# Fitting a minibinder helix to a phosphopantetheine-binding protein

The site on this Paenibacillus phosphopantetheine-binding protein posed a mixed chemical problem: exposed hydrophobic side chains lay among charged, mostly acidic ones. A binder had to cover the greasy surface while leaving nearby polar groups with either water or a partner.

Target sequence: MLQTINETVLLILKRNLELDEGDSLELDDDLLLLGINSINFIRIVVDFETEFGFEFGEEELDYNLFRTAGKLIEYIENKLEGVA

Starting minibinder, 93 residues: SPSVAAMLAAGLTIEETLAVLKQDHFLLLYQIERRRKKLVVLQRELREARRSGDRERAEEAREEMEETREELEEYIEEAEEVLREIEALEALL

Predicted starting complex, target first:
Amino acid sequence: MLQTINETVLLILKRNLELDEGDSLELDDDLLLLGINSINFIRIVVDFETEFGFEFGEEELDYNLFRTAGKLIEYIENKLEGVA
Amino acid sequence: SPSVAAMLAAGLTIEETLAVLKQDHFLLLYQIERRRKKLVVLQRELREARRSGDRERAEEAREEMEETREELEEYIEEAEEVLREIEALEALL
């Protein structure tokens, strides 16, 4: 079964933020309130890079740029489409 | 990365020097995690190559795992050194 980018991003986020798989994570939920920090952000980024096959830019290794799942999805979509 | 002594001689404050070191440390942790994940992926590839009898692919995975382990050890040593520098400077505040 193929997963969408959205489904994959939400699964990776839930896993690393220690939310249950059945818990709702909305695209506009504030990830800081859900416990994102420098340490788990590193793991989240590396999981995305591994899963999607690209590397984050060093300037984008800052979880304050990605306060929501929606922001991460936008970034990933742009990287995968090659559109600047 | 520039040493603590070099940054202070260039006129950075202790707090400015700490900010540089903390960013360096964060980037080293990122490089460490990338190598850890790469080893997990390579271990899976090695198992698959062995199960399928693909000796060339298995040898390539083993070689890449060894290189990745060496890089990982170097990043860990560097991250530990940067952390010690951070702790030494924080003790001055």
């Amino acid at each position: 079964m193929l997963q969408t980018i959205n489904e994959t991003v939400l699964l990776i986020l839930k896993r690393n933020l220690e939310l249950d798989e059945g818990d709702s994570l909305e695209l506009d939920d504030d990830l800081l309130l859900l416990g994102i920090n420098s340490i788990n952000f590193i793991r989240i980024v590396v999981d995305f890079e591994t899963e999607f096959g690209f590397e984050f830019g060093e300037e984008e290794l800052d979880y304050n740029l990605f306060r929501t799942a929606g922001k991460l999805i936008e970034y990933i979509e742009n990287k995968l489409e090659g559109v600047a | 990365s520039p040493s603590v002594a070099a940054m202070l001689a260039a006129g950075l404050t202790i707090e400015e020097t700490l900010a540089v070191l903390k960013q360096d440390h964060f980037l080293l942790l990122y490089q460490i995690e990338r190598r850890r994940k790469k080893l997990v992926v390579l271990q899976r590839e090695l198992r698959e190559a062995r199960r399928s009898g693909d000796r060339e692919r298995a040898e390539e995975a083993r070689e890449e795992m060894e290189e990745t382990r060496e890089e990982l050890e170097e990043y860990i040593e560097e991250a530990e050194e940067v952390l010690r520098e951070i702790e030494a400077l924080e003790a001055l505040l």

All structures and binding outcomes were computed from modelled interfaces, and none was measured. Substitutions always refer to the binder.

## The contact face of helix 2

The first design was Y30A+K38R+E87Q. On binder helix 2, Y30 had rested against target V46, E49 and L61 and hydrogen-bonded to E49, while the other two residues had no stable contacts. Against the starting design, predicted binding was judged far worse. No reliable pose emerged. Loss of the ring was a plausible cause, though it was not tested alone.

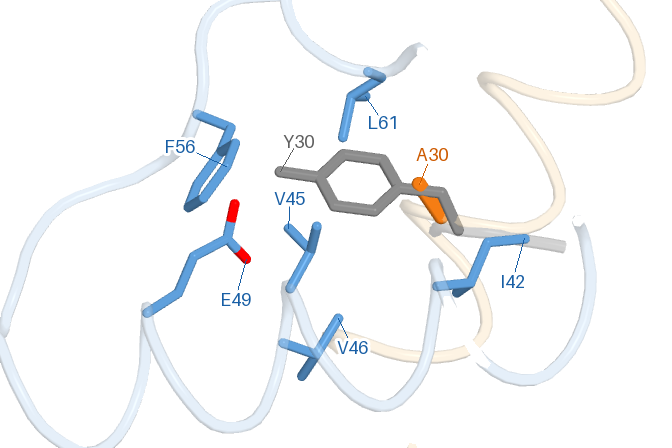
Y30A, with the old side chain gray, the new one orange, and target residues including V46, E49 and L61 blue. Here and below, any dashes link polar atoms that lie close in one sampled model; the text goes by what most predictions agree on, which may be fewer bonds.

F26S+Y30H+K37L changed the tyrosine and its neighbors along the face. Binder F26 had touched target S38, I42 and L61. Binder K37 had lain against target V46 and T50 and paired with D47, near the like charge of target R15. Bearing these substitutions, the binder was predicted to bind much less strongly. Its placement was uncertain, perhaps because hydrophobic cover and a salt bridge were removed together.

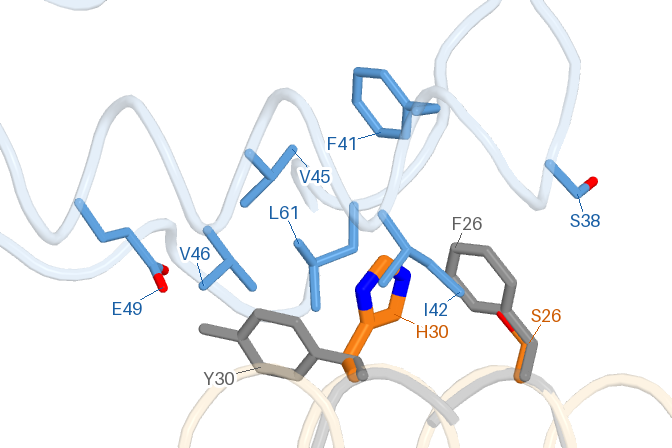
Y30H and F26S laid onto the earlier pose, near target S38, I42, E49 and L61.

F26Y+L27M+E33N altered binder F26, along with L27, which had grazed target L61, and E33, which had leaned on target I42, R43 and V46. In the prediction, the set seemed to hurt binding badly. The binder adopted a different pose, in which Y26 and M27 had no lasting contacts and N33 only brushed target L61. The rearrangement could not be assigned to any one substitution.

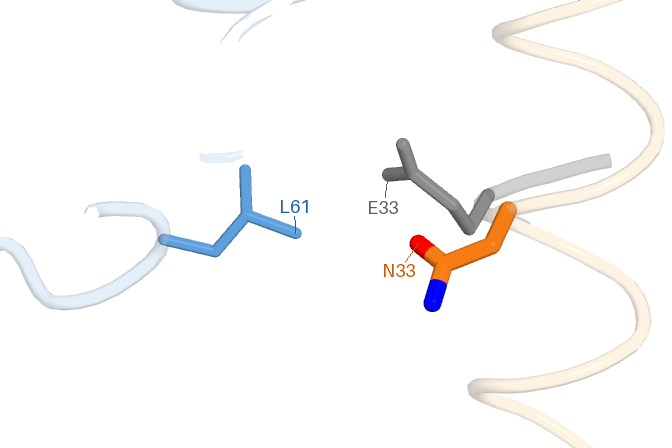
E33N near target L61, with the old binder laid onto the new pose.

F26N+Y30I+K37E+V41A replaced both binder rings that met target L61, the lysine paired with target D47, and a valine at the edge of target T50. With these, the binder was expected to rank far below the best design so far. It could not be placed with confidence. A polar residue at 26 and an acid facing target D47 were both likely liabilities.

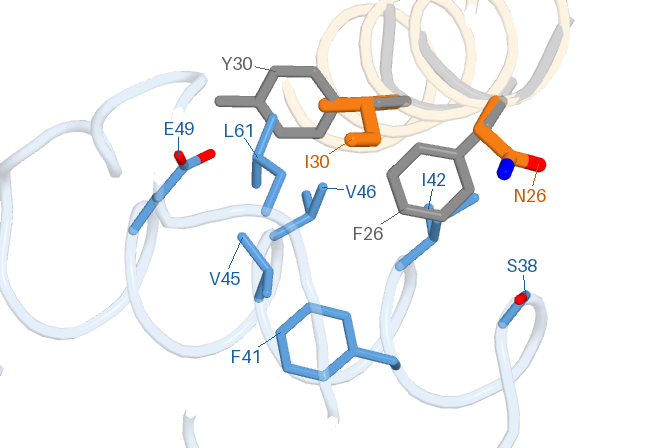
Y30I and F26N superimposed on the earlier pose, beside target I42, V46 and L61.

F26Y+Y30F+E33K+K37E exchanged the two ring types and reversed the binder charges next to target R43 and D47. Compared with the best design so far, it produced far looser computed binding. No dependable pose was found. Each reversal would have brought like charges together, which could have masked any effect of the rings.

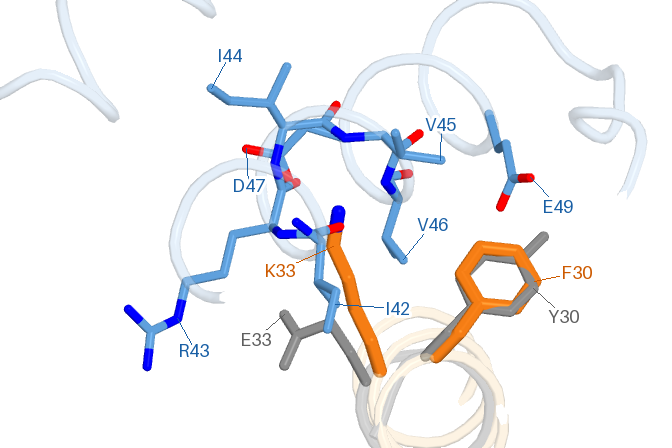
Y30F and E33K on the earlier pose, with target R43, V46, D47 and E49.

## The outer surface and the hydrophobic center

E15R+R84A+L92Q changed residues on binder helices 2 and 3 that had no regular contact with the target. Its modelled binding was judged equivalent to that of the best design so far. The new side chains also stayed clear, which probably explained the tolerance, although binder Y30 picked up target V45. The starting design was kept.

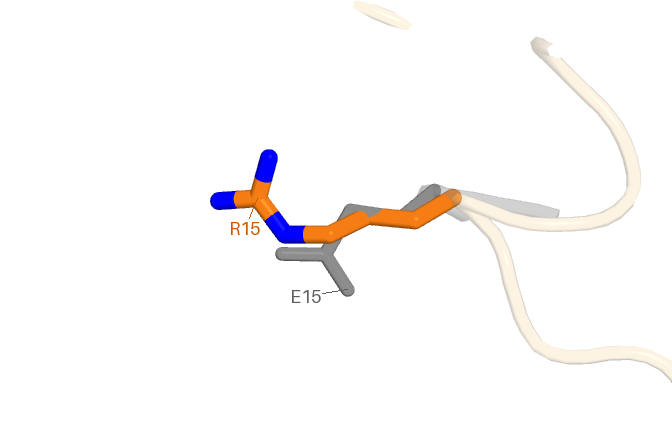
E15R, with no target residue near enough to be drawn.

In A10G+V20E+Y30F+Q43E, only binder Y30 had been at the interface, touching target V46, E49 and L61. Carrying this set, the binder was predicted to bind more strongly. F30 gave up the hydrogen bond to target E49 and settled against target F41, I42, V45 and L61, while binder F26 lost its contact with L61. Removing the hydroxyl may have freed the ring to occupy a more uniformly hydrophobic patch, though the other substitutions could have contributed. All four were carried forward.

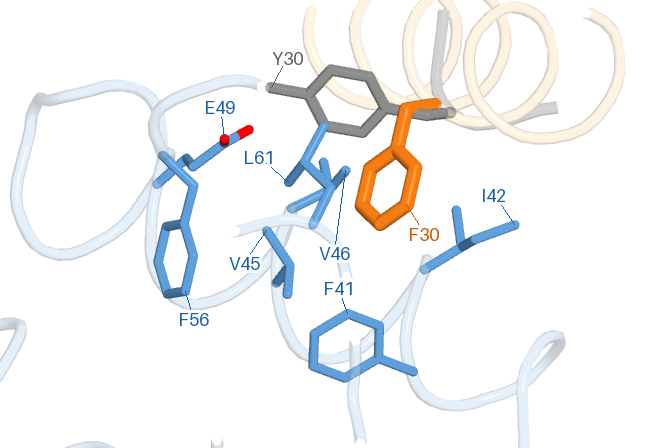
Y30F among target F41, I42, V45, E49 and L61.

L29A+E33A+R34K followed. Binder L29 had sat by target I42, binder E33 had covered I42 and V46, and binder R34 had touched V46 and formed salt bridges with target E49 and E55. The combination appeared to damage predicted binding severely. No trustworthy pose remained. The alanines offered less packing surface, and lysine may have bridged the acids less well than arginine's broad guanidinium group.

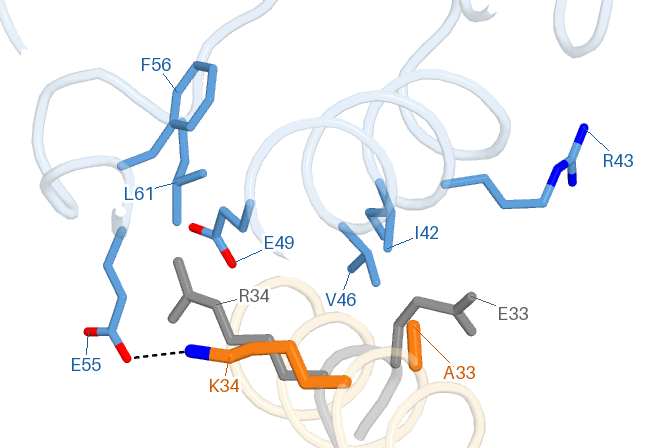
R34K and E33A with target I42, V46, E49 and E55.

S1N+P2N+F30V+R35H shrank the binder ring lying on target F41, I42, V45 and L61 and changed three residues outside the interface. The modelled binder likely ranked alongside the best design so far. V30 reached only target I42 and L61, but binder F26 regained L61, possibly compensating for the smaller side chain. The set was not adopted.

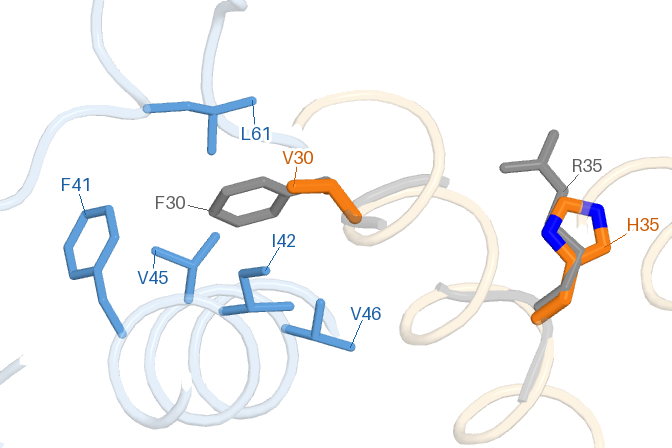
F30V and R35H, with target F41, I42, V45 and L61.

## The backbone near target L61 and the middle of the face

Q23R+F30V+I32V combined the same ring replacement with changes at binder Q23 and I32, neither of which had held a contact. Relative to the best design so far, it produced tighter predicted binding. R23 hydrogen-bonded to the backbone of target E58 and L61, V30 met target I42 and L61, and V32 made no stable contact. Binder F26 again recovered L61, while binder L29 slipped back from I42.

Since F30V had appeared in a neutral set, R23 was the likeliest source of the gain. Arginine has the reach and the hydrogen-bond donors to engage exposed backbone carbonyls. All three substitutions were carried forward.

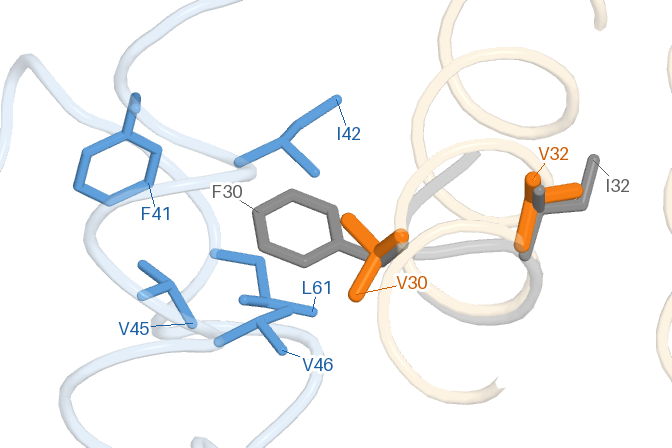
F30V and I32V, with target I42, V45, V46 and L61.

R23Q+V30L+E33T+V41F changed that arginine, the valine on target I42 and L61, the glutamate on target I42, R43 and V46, and the valine skimming target T50. Set against the best design so far, its computed binding was judged far worse. The pose was unresolved. Glutamine may have fallen short of the target backbone, and the larger residues at 30 and 41 may have fitted poorly.

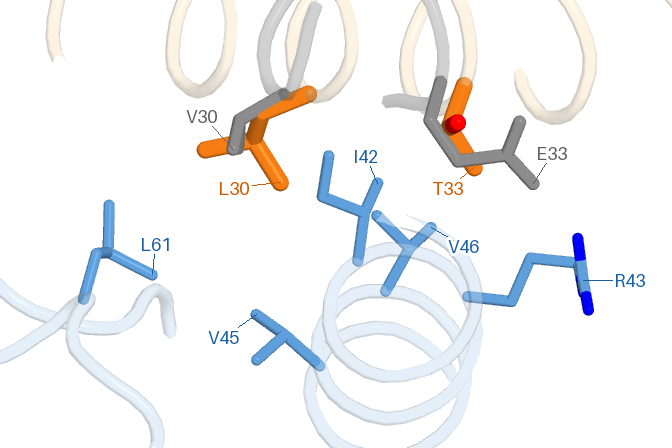
V30L and E33T near target I42, R43, V46 and L61.

G10A+E33V+R36E involved one contact residue, binder E33, which lay across target I42, R43 and V46. With these substitutions, the binder was predicted to bind with about unchanged strength. V33 kept I42 and V46 but lost R43, suggesting that nonpolar packing mattered more here than the acid group. The set was not retained.

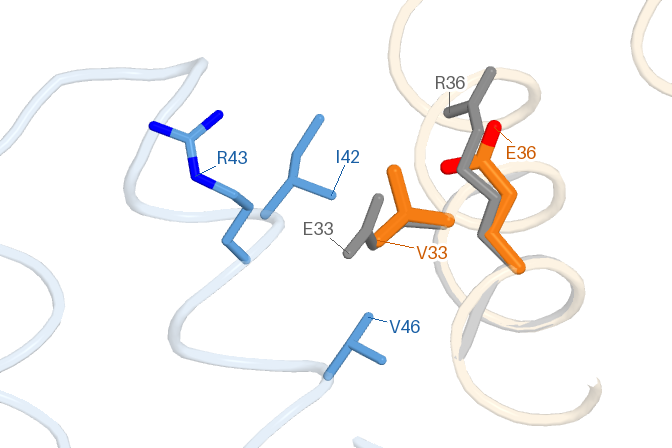
E33V and R36E, with target I42, R43 and V46.

E33V+V40E+L92Q replaced the same glutamate alongside two different noncontacting residues. The set seemed not to matter for predicted binding. V33 again rested on target I42 and V46, supporting the inference that the charge at 33 was dispensable. The best design so far kept E33.

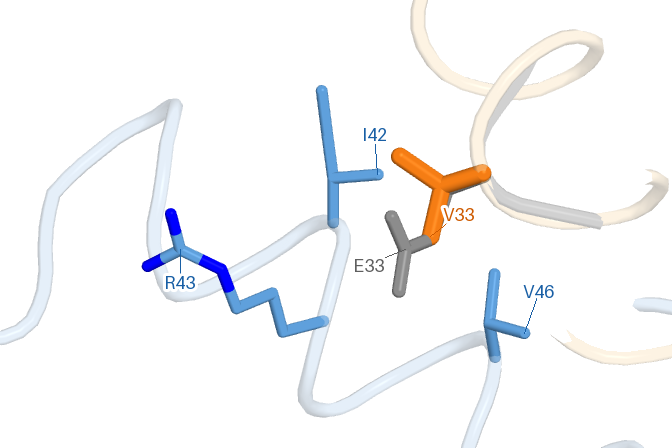
E33V beside target I42, R43 and V46.

D24E+V30Y+E43Q restored tyrosine where binder V30 had touched target I42 and L61, and changed two residues without target partners. The modelled binder likely ranked below the best design so far. Y30 contacted target V45, V46, E49 and L61 and remade the hydrogen bond to E49, but missed I42. That bond may not have repaid the cost of stripping water from a hydroxyl and a carboxylate. This agreed with the earlier Y30F result, although binder position 43 had changed on both occasions.

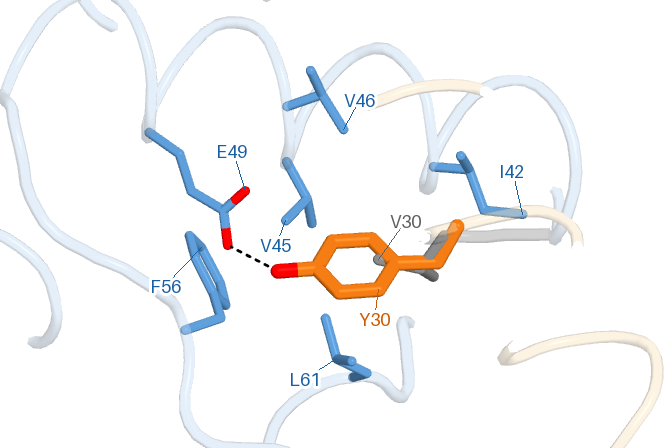
V30Y among target I42, V45, V46, E49 and L61.

## The acidic rim and its hydrophobic neighbors

L29I+E33D+R34K preserved every charge. Binder L29 had grazed target I42, and E33 had covered target I42, R43 and V46. Binder R34 had touched V46, paired with target E49 and E55, and hydrogen-bonded to the backbone of target F56. Compared with the best design so far, the set gave much looser predicted binding. No clear pose emerged, so charge alone seemed insufficient. Aspartate has less reach than glutamate, and lysine cannot reproduce arginine's hydrogen-bond geometry.

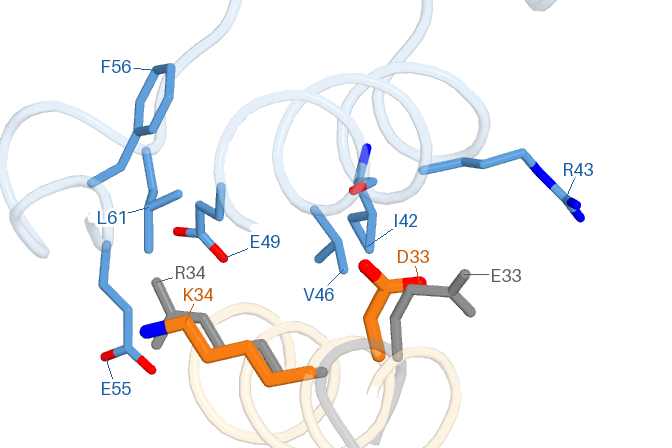
R34K and E33D laid onto the earlier pose, near target R43, E49, E55 and F56.

R23I+V30R+E33D+V41L replaced the binder's link to the backbone of target E58 and L61, two residues on target I42, and the valine near target T50. Its predicted binding was judged far worse than that of the best design so far. The binder had no reliable placement. An isoleucine side chain cannot donate hydrogen bonds, and arginine at 30 would have put charge on a hydrophobic patch, so either could have contributed.

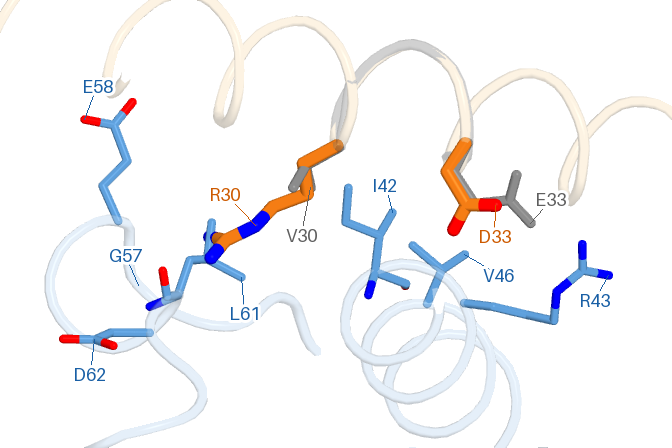
V30R and E33D on the earlier pose, with target I42, R43, E58 and L61.

L29Y+E33Q+R34H+K37E changed two binder residues beside target I42 and both bases that had paired with target D47, E49 and E55. Bearing this set, the binder was expected to bind far less strongly. Its pose was indeterminate. Histidine is short and mostly neutral, and glutamate at 37 would probably have repelled D47, leaving the acidic rim poorly matched.

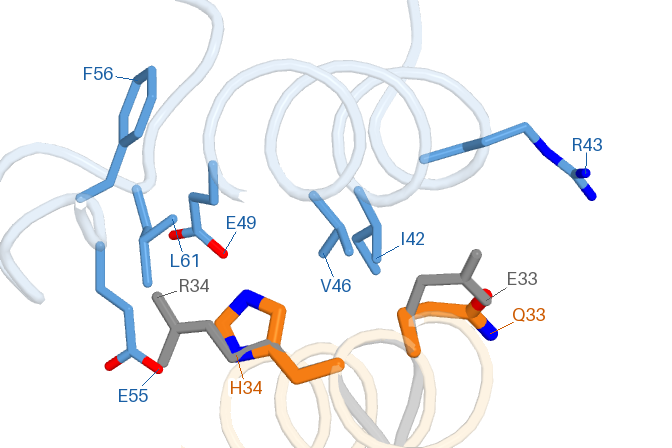
E33Q and R34H superimposed on the earlier pose, near target R43, E49 and E55.

F26Y+L29F+K37P altered the binder ring on target S38, I42 and L61, the leucine brushing I42, and the lysine on target V46, T50 and D47. In the model, it seemed to hurt binding greatly. Y26 kept the ring's contacts and added a hydrogen bond to the S38 backbone, and F29 met target I39 and I42. However, P37 retained only V46, binder R23 lost its backbone bonds, and binder L27 left L61. Those losses, together with proline's tendency to distort helices, probably outweighed the new contacts.

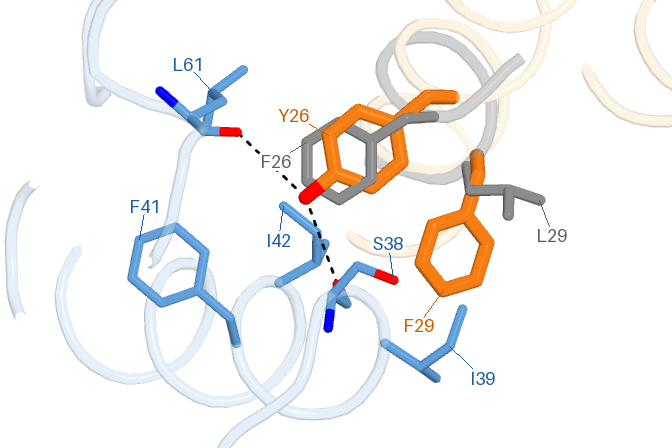
F26Y and L29F beside target S38, I39, I42 and L61.

F26L+E33Q+R34N+K37N replaced two binder residues covering target I42 and the two that formed salt bridges to the rim. With it, the binder was predicted to rank far below the best design so far. No convincing pose was obtained. The short, neutral asparagines could not form those salt bridges, a likely cause that could not be separated from the other changes.

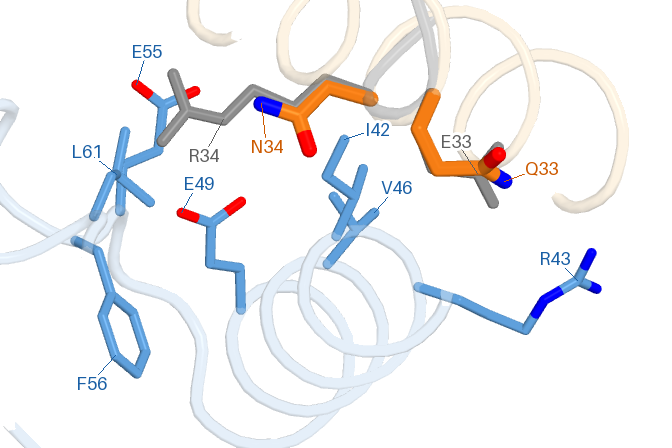
R34N and E33Q on the earlier pose, with target V46, E49, E55 and F56.

## The whole interface

The best design overall came from the Q23R+F30V+I32V step and differed from the start by A10G+V20E+Q23R+Y30V+I32V+Q43E. Its predicted binding was far better than that of the starting design, and its interface was modelled with confidence.

Final sequence: SPSVAAMLAGGLTIEETLAELKRDHFLLLVQVERRRKKLVVLERELREARRSGDRERAEEAREEMEETREELEEYIEEAEEVLREIEALEALL

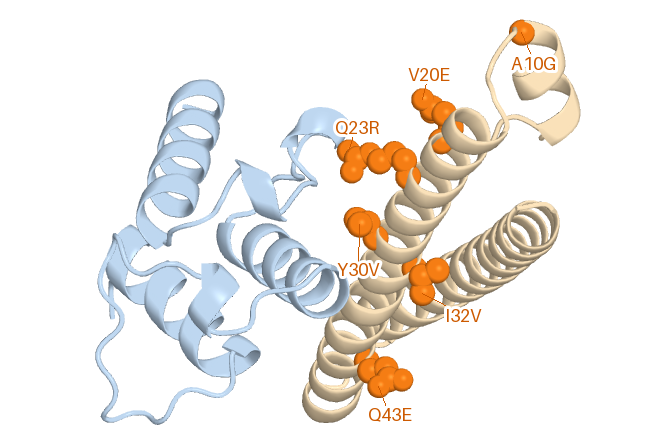
The final complex, with the target pale blue, the binder pale orange, and side chains that differ from the start as orange spheres.

The predictions favored one helical face with a hydrophobic center and long basic side chains on either side. Binder F26 and V30 covered target I42 and L61, with binder L27 alongside on target E58 and L61. Valine or phenylalanine appeared to suit position 30 better than tyrosine. Position 33 accepted glutamate or valine, both of which packed against target I42 and V46.

Around that center, the favored binder had R23 reaching the backbone of target E58 and L61, R34 engaging target E49, E55 and the F56 backbone, and K37 pairing with target D47. Several positions off this face tolerated change. Because substitutions came in groups, the warnings were less specific, but the predictions disfavored sets that replaced F26, R34 or K37, put alanine or a polar residue at 30, or placed alanine or a short polar residue at 33. Even a set that conserved every charge fared poorly, suggesting that this target called for the reach and shape of these side chains as well as their charge.